Designing a minibinder against bacterial S-ribosylhomocysteine lyase

How does a small protein grip a surface that is part oily and part charged? Our site on bacterial S-ribosylhomocysteine lyase has strands carrying aromatic and aliphatic side chains close to arginines and acids, with loops alongside that expose their backbone. A binder has to cover the greasy parts while leaving the polar groups either a partner or access to water.

Here is the target: MNRIKSFTINHNLLMPGFYISREDGDVITYDLRTRKPNAGDYMDNATMHSLEHMFATYIRNSRMGNEVVYFGPMGCQTGFYLLVRNSRSPKEVFAMTKEVLRQIYDHKGEVFGKSAIECGHYENLSLAAAKAEAATYLAVLEEQTNMDFTYPE

And here is our starting binder, 79 residues long: SAKKTKFFYDALDKFGDMNGYDAFDAGLKFLKDDYRDYGFSQKNYDRILRLIKWGGSSTFADFILVLLQVIDSNDDDDQ

A model of the two together, with the target as the first chain:
Amino acid sequence: MNRIKSFTINHNLLMPGFYISREDGDVITYDLRTRKPNAGDYMDNATMHSLEHMFATYIRNSRMGNEVVYFGPMGCQTGFYLLVRNSRSPKEVFAMTKEVLRQIYDHKGEVFGKSAIECGHYENLSLAAAKAEAATYLAVLEEQTNMDFTYPE
Amino acid sequence: SAKKTKFFYDALDKFGDMNGYDAFDAGLKFLKDDYRDYGFSQKNYDRILRLIKWGGSSTFADFILVLLQVIDSNDDDDQ
Repeated sequence: MNRIKSFTINHNLLMPGFYISREDGDVITYDLRTRKPNAGDYMDNATMHSLEHMFATYIRNSRMGNEVVYFGPMGCQTGFYLLVRNSRSPKEVFAMTKEVLRQIYDHKGEVFGKSAIECGHYENLSLAAAKAEAATYLAVLEEQTNMDFTYPE
Repeated sequence: SAKKTKFFYDALDKFGDMNGYDAFDAGLKFLKDDYRDYGFSQKNYDRILRLIKWGGSSTFADFILVLLQVIDSNDDDDQ
């Protein structure tokens, strides 16, 4: 599985979506691209941190939680990396991603991860921002026709 | 190597529940302090730092992808 590499991506062609970024040993890294890169529309910190906390909590408590190696934001603020054991197929991970986004949208109560150490500025976390981003991204994934999850050439 | 792979999972165990920016800083310090104990050569360490700089890495997700790239390369000329 060496034909998909991050260094071969044309970021000007990349649209929001769900992609296989790379495979390393028994771990597949997924690119959960929520915003178009290099388009001037980046997640602000409140949105990114809130969605990170909500998604990480739901995915780790899902039926594939034991296969989740890591989930976290990209430094560029246009998406997240999700690392999962290759024992879960890409289609299973895609389906679970949509399920978690629905759970975030439907979430009641406070945003996860409210700690002074974790955020530094507790008031910057927003359930509303996390829900809005989750809804927008879920809509993208519901319309995605690329089911081999390859990057655009 | 088994030792390099142990570093990857020890880093996840230690820092995986932290904010991604704070975990990045903690991960870099962990690597700087302990990389030799985990079987990374100086050349491996320097390569990780170059990849982090080149990629503009700033989160723990960026960092662990660089670790996996170096670990998976099977570069034995550093041994």

Every structure and binding effect that follows comes from computation, with none measured in the laboratory.

At the outset, the binder's fourth helix lies across the target's Tyr70, Tyr81 and Leu83, and its first helix reaches target Val69 and Arg85. We compare each mutant with the baseline, the best design so far, and mutations carry forward only when they improve on it.

1. What Tyr21Ser produces is essentially unaltered predicted binding. The tyrosine, in the binder's second helix, rests against target Met48 and His49, whereas serine finds no lasting partner. That packing may be dispensable, or new hydrogen bonds from the fourth helix may compensate. We keep tyrosine.

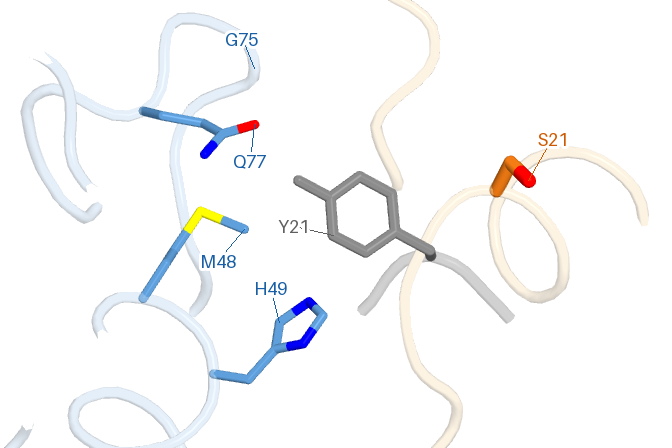
Tyr21Ser is shown near target Met48 and His49, with the old side chain gray, the new one orange and target residues blue. Throughout, dashed lines are the polar contacts of just the one model drawn; a bond that most other predictions lack is treated as absent in the text.

2. The Asn19Asp mutant is predicted to enhance affinity. This binder loop residue only grazes target His49 in either form, so its own contacts don't explain the gain, although elsewhere binder Trp54 settles against target Phe7. Asp19 joins the baseline.

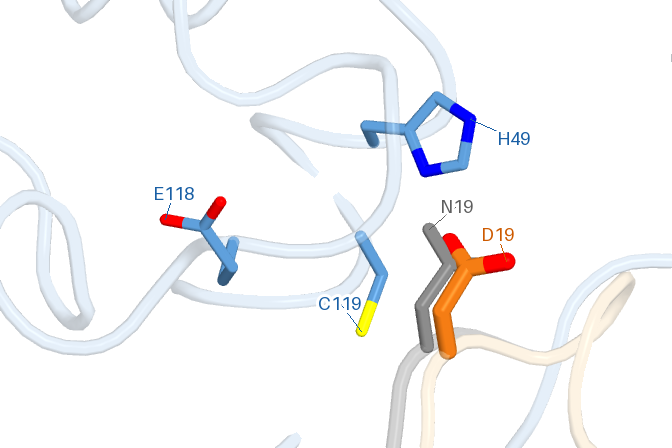
Asn19Asp is shown with target His49, Glu118 and Cys119.

3. Swapped into the baseline, Asp62Glu leaves modelled binding about the same. The longer acid, in the fourth helix, keeps the hydrogen bond to the backbone of target Gly75 and also reaches Met74. But the binder shifts and its Thr59 lets go of that glycine, perhaps cancelling the benefit.

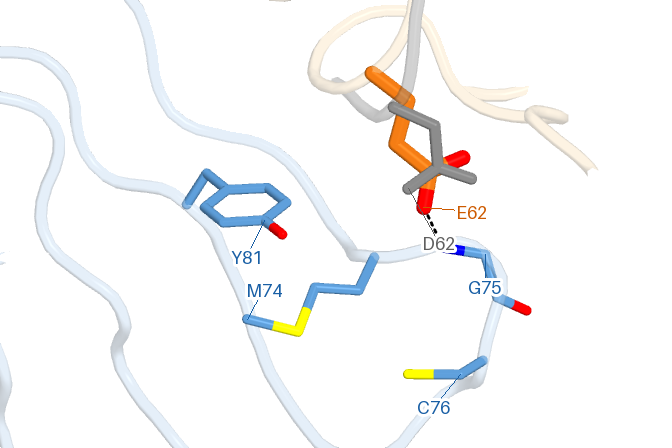
Asp62Glu is shown with target Met74, Gly75 and Tyr81.

4. Were the binder to take on Tyr9Gln/Gly55Gln/Leu68Arg, we would expect a large loss of binding. In the first helix, Tyr9 lies against target Arg85 and hydrogen-bonds to it, while glutamine hardly reaches it. Binder Gln55 skims target Ile4 and Ser6, and binder Arg68 adds a hydrogen bond to the backbone of target Asp24. With the mutations made together, we can't apportion blame.

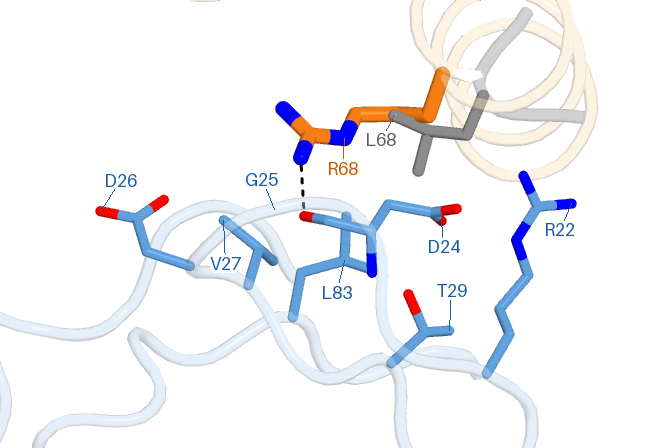
Leu68Arg is shown with target Arg22, Asp24, Val27 and their neighbors.

5. Modelling Asp72Met suggests unchanged binding. This fourth-helix aspartate forms a salt bridge with target Arg22 but also sits near the negative charge of target Asp24. Methionine simply leans on Asp24, and removing both an attraction and a repulsion may be an even trade.

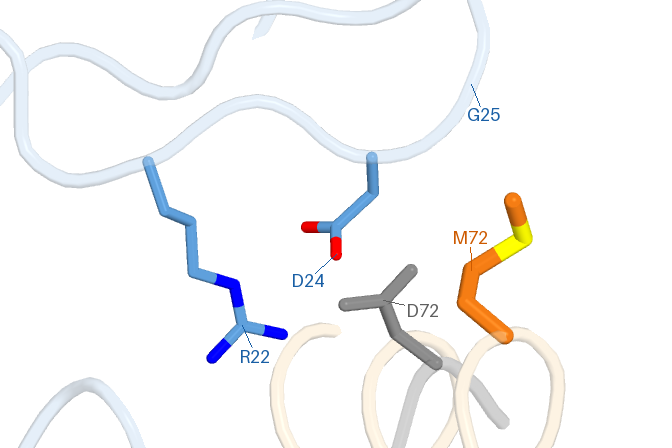
Asp72Met is shown with target Arg22, Asp24 and Gly25.

6. What Thr59Ser produces is weaker predicted binding. In this binder loop, serine preserves the hydrogen bonds to the backbone of target Pro73 and Gly75 but loses the snug fit against Gly75. The salt bridge from binder Asp72 to target Arg22 also goes. Threonine's methyl group probably helps seat the loop.

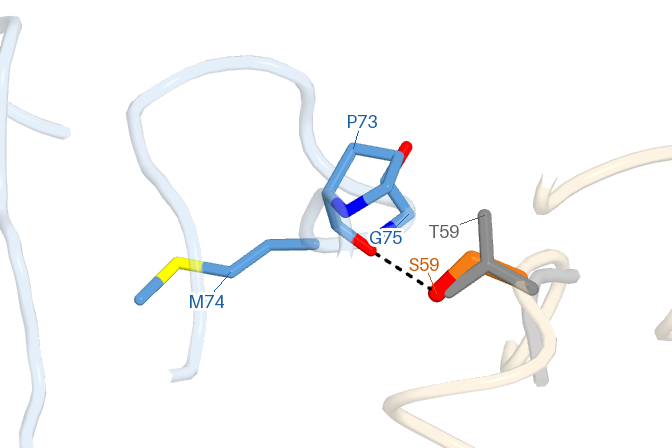
Thr59Ser is shown with target Pro73, Met74 and Gly75.

7. The Phe8Trp/Tyr9Asp/Gln69Trp mutant is computed to lower affinity. Binder Trp8 covers target Val69 and Leu83, and position 69 trades target Ile4 for Phe7. Meanwhile, binder Asp9 loses hold of target Arg85 and the binder shifts. The larger rings apparently fail to make up for what is lost, though no mutation is isolated here.

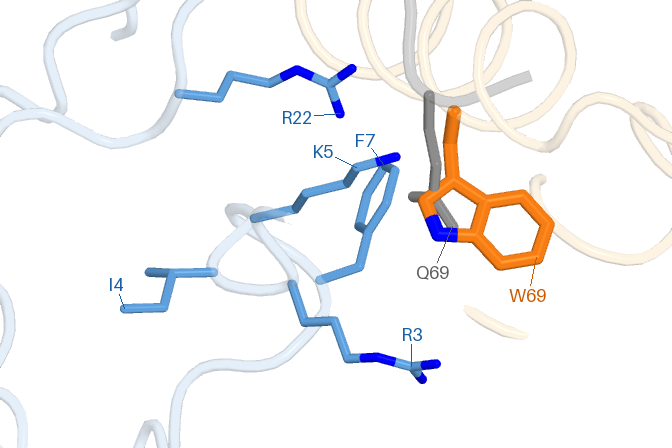
Gln69Trp is shown with target Ile4, Phe7 and Arg22.

8. Placed in the baseline, Gly55Tyr makes little difference to predicted binding. The new ring on the third helix lies against target Phe7, which glycine only brushed, but binder Trp54 loses its own contact there. One aromatic seems simply to replace another.

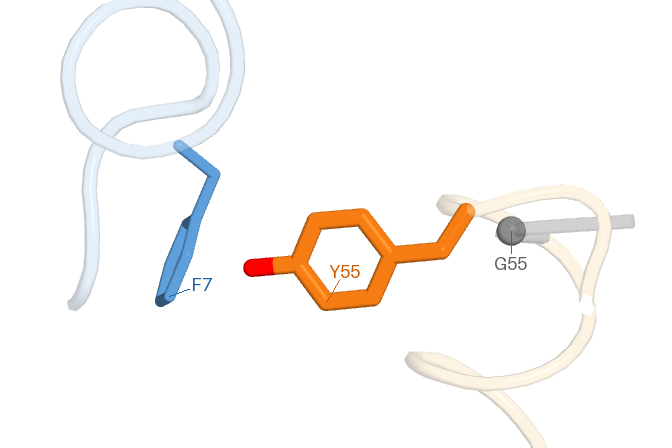
Gly55Tyr is shown with target Phe7.

9. Were the binder to adopt Phe8Met/Tyr9Phe/Asp62Glu, we would expect no real change in binding. Binder Met8 gives up a faint contact with target Leu83, and Glu62 again reaches target Met74 as the binder shifts. Binder Phe9 still lies against target Arg85 without the hydrogen bond, hinting that the ring matters more than the hydroxyl.

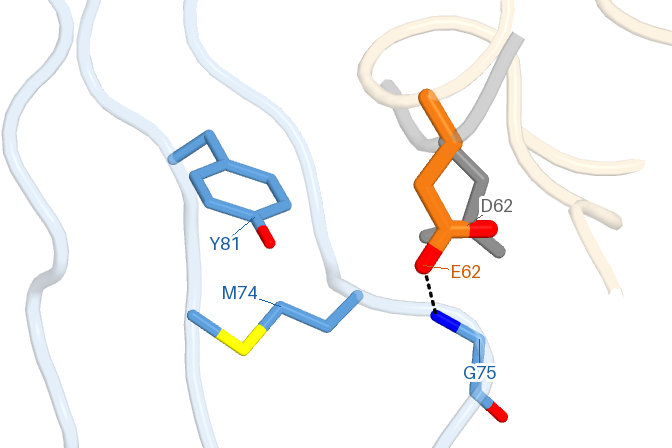
Asp62Glu is shown in this mutant with target Met74, Gly75 and Tyr81.

10. Modelling Tyr9Ser suggests poorer binding. Serine loses both the packing and the hydrogen bond with target Arg85, and binder Thr59 and Asp72 also give up polar contacts. This mutation stands alone, so we have more direct evidence that the tyrosine contributes.

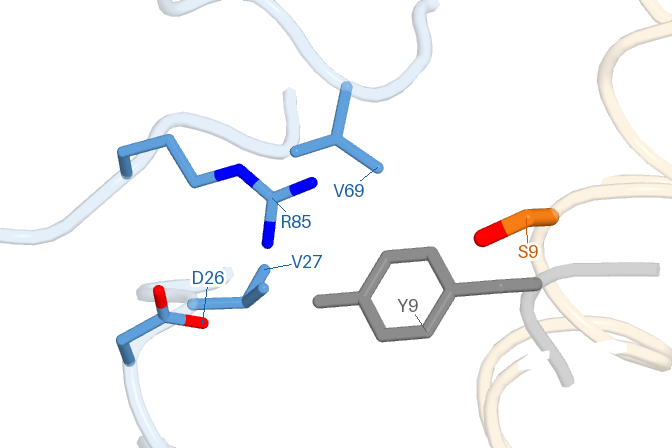
Tyr9Ser is shown with target Asp26, Val27, Val69 and Arg85.

11. What Ala61Met produces is far weaker predicted binding. This fourth-helix alanine nestles against target Gly72 and Tyr81. Methionine touches more of the target, adding Tyr70 and Phe71, yet binder Thr59 loses its hydrogen bonds to the target backbone and binder Tyr21 leaves target Met48. The likely reading is that extra bulk wedges the surfaces apart.

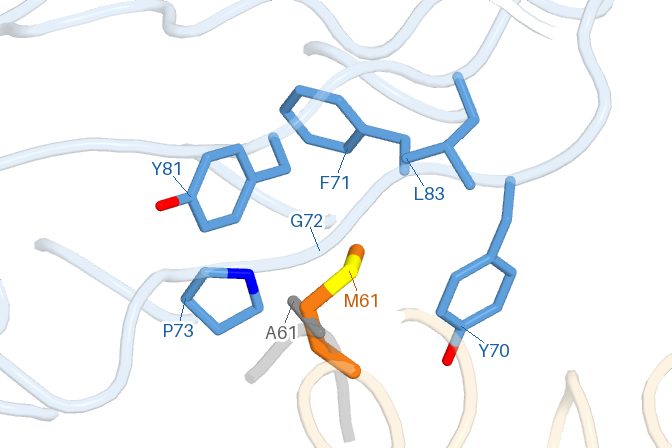
Ala61Met is shown with target Tyr70, Phe71, Gly72 and Tyr81.

12. The Tyr9Asp mutant is predicted to lower affinity. You might imagine an acid pairing with target Arg85, but aspartate makes no stable contact at all. It may be too short, and it lacks the flat face that tyrosine offers the arginine.

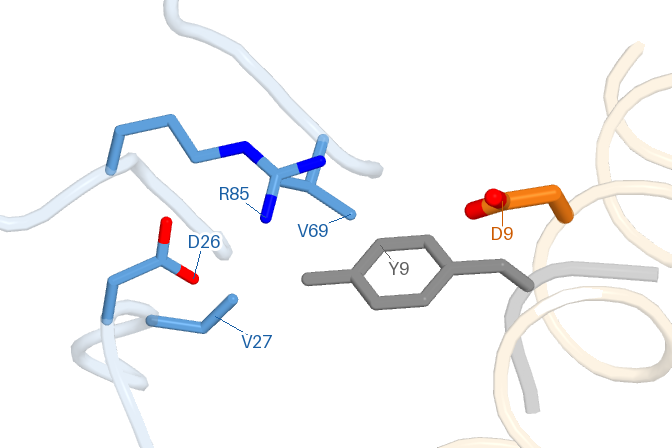
Tyr9Asp is shown with target Asp26, Val27, Val69 and Arg85.

13. Swapped into the baseline, Gly20Pro boosts modelled binding. Glycine, at the start of the binder's second helix, has no regular partner, while proline rests on target Pro73. Binder Phe8 also gains contact with target Leu83. Proline plausibly supplies nonpolar surface while stiffening the backbone, and it joins Asp19 in the baseline.

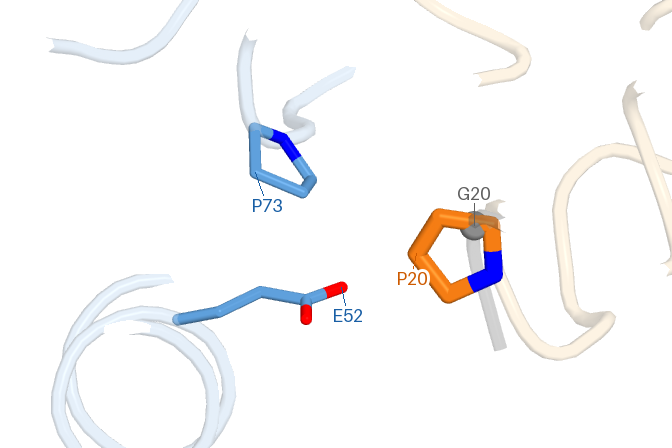
Gly20Pro is shown with target Glu52 and Pro73.

14. Were the binder to take on Tyr9Arg, the expected result would be a loss of binding. Arginine has ample length but keeps no hold on target Arg85, and binder Ile64 loses target Tyr70 and Leu83. Charge repulsion may contribute, although the missing ring is what this mutant shares with the serine and aspartate versions.

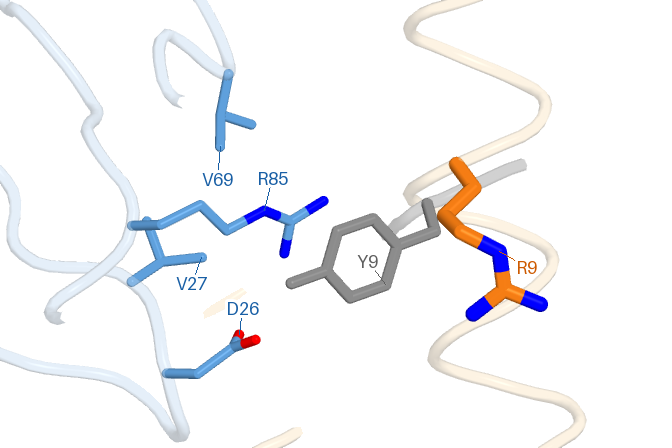
Tyr9Arg is shown with target Asp26, Val27, Val69 and Arg85.

15. Modelling Asp62Glu/Ile64Leu/Leu65Ile suggests better binding. All lie in the fourth helix, and the binder settles into a shifted position. Its Glu62 keeps the backbone bond to target Gly75 and adds packing against Met74 and Tyr81. Binder Leu64 retains target Tyr70 but releases Leu83, which binder Ile65 picks up in place of target Arg22. Asp62Glu alone was neutral on an earlier baseline, so we credit the set and carry it all forward.

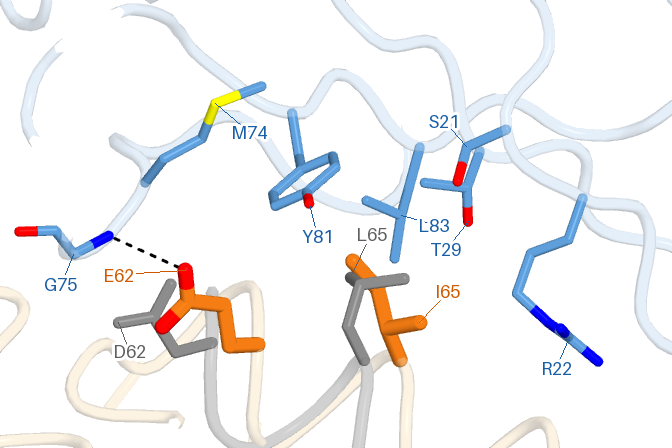
Leu65Ile and Asp62Glu are shown with target Thr29, Met74, Gly75, Tyr81 and Leu83.

16. What Leu49Ile/Trp54Glu/Asp72Asn produces is much the same predicted binding. Binder position 49 stays off the target, and Glu54 loses the tryptophan's contact with target Phe7. Binder Asn72 removes the like charge beside target Asp24 but gives up a hydrogen bond to the backbone of target Gly25. These effects may be small or may cancel, and the baseline stands.

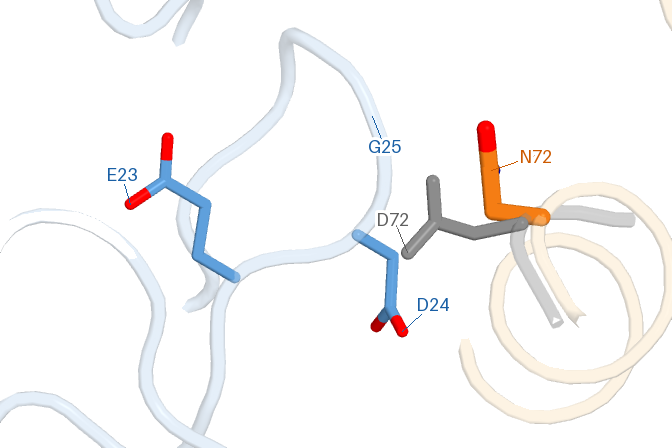
Asp72Asn is shown with target Glu23, Asp24 and Gly25.

The best design in the series therefore carries Asn19Asp/Gly20Pro/Asp62Glu/Ile64Leu/Leu65Ile. It is predicted to bind far better than the start, and its interface is modelled with confidence.

Here is its sequence: SAKKTKFFYDALDKFGDMDPYDAFDAGLKFLKDDYRDYGFSQKNYDRILRLIKWGGSSTFAEFLIVLLQVIDSNDDDDQ

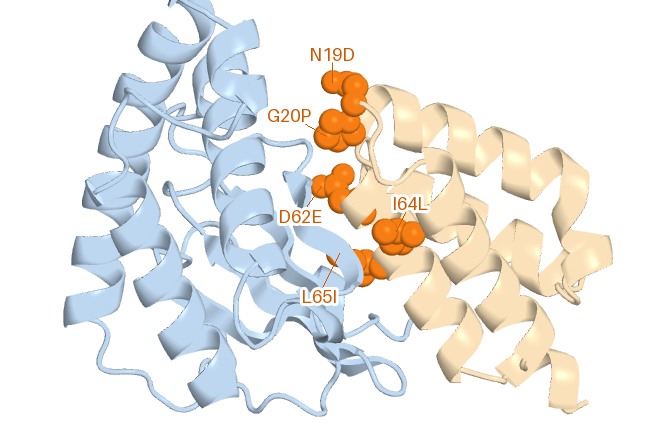
The final complex is shown with the target pale blue, the binder pale orange and the side chains that differ from the start as orange spheres.

So what does this target want? The predictions favor a closely fitted nonpolar core, with binder Phe60, Ala61, Leu64 and Ile65 covering the target's Tyr70, Tyr81 and Leu83. Position 61 seems to need a small side chain. Along the target loop from Pro73 to Gly75, they favor a binder with proline at 20 and threonine at 59, plus an acid at 62 that hydrogen-bonds to the backbone. Glutamate there shows an advantage only in company with the mutations at 64 and 65.

Further out, the predictions favor an aromatic ring at binder position 9, facing target Arg85, and aspartate over asparagine at 19, for reasons the contacts leave open. Binder positions 21, 55 and 72 tolerate the single mutations tried. The changes to avoid are a small or charged residue at 9, the loss of threonine's methyl group at 59, and added bulk at 61, even when the larger side chain touches more of the target.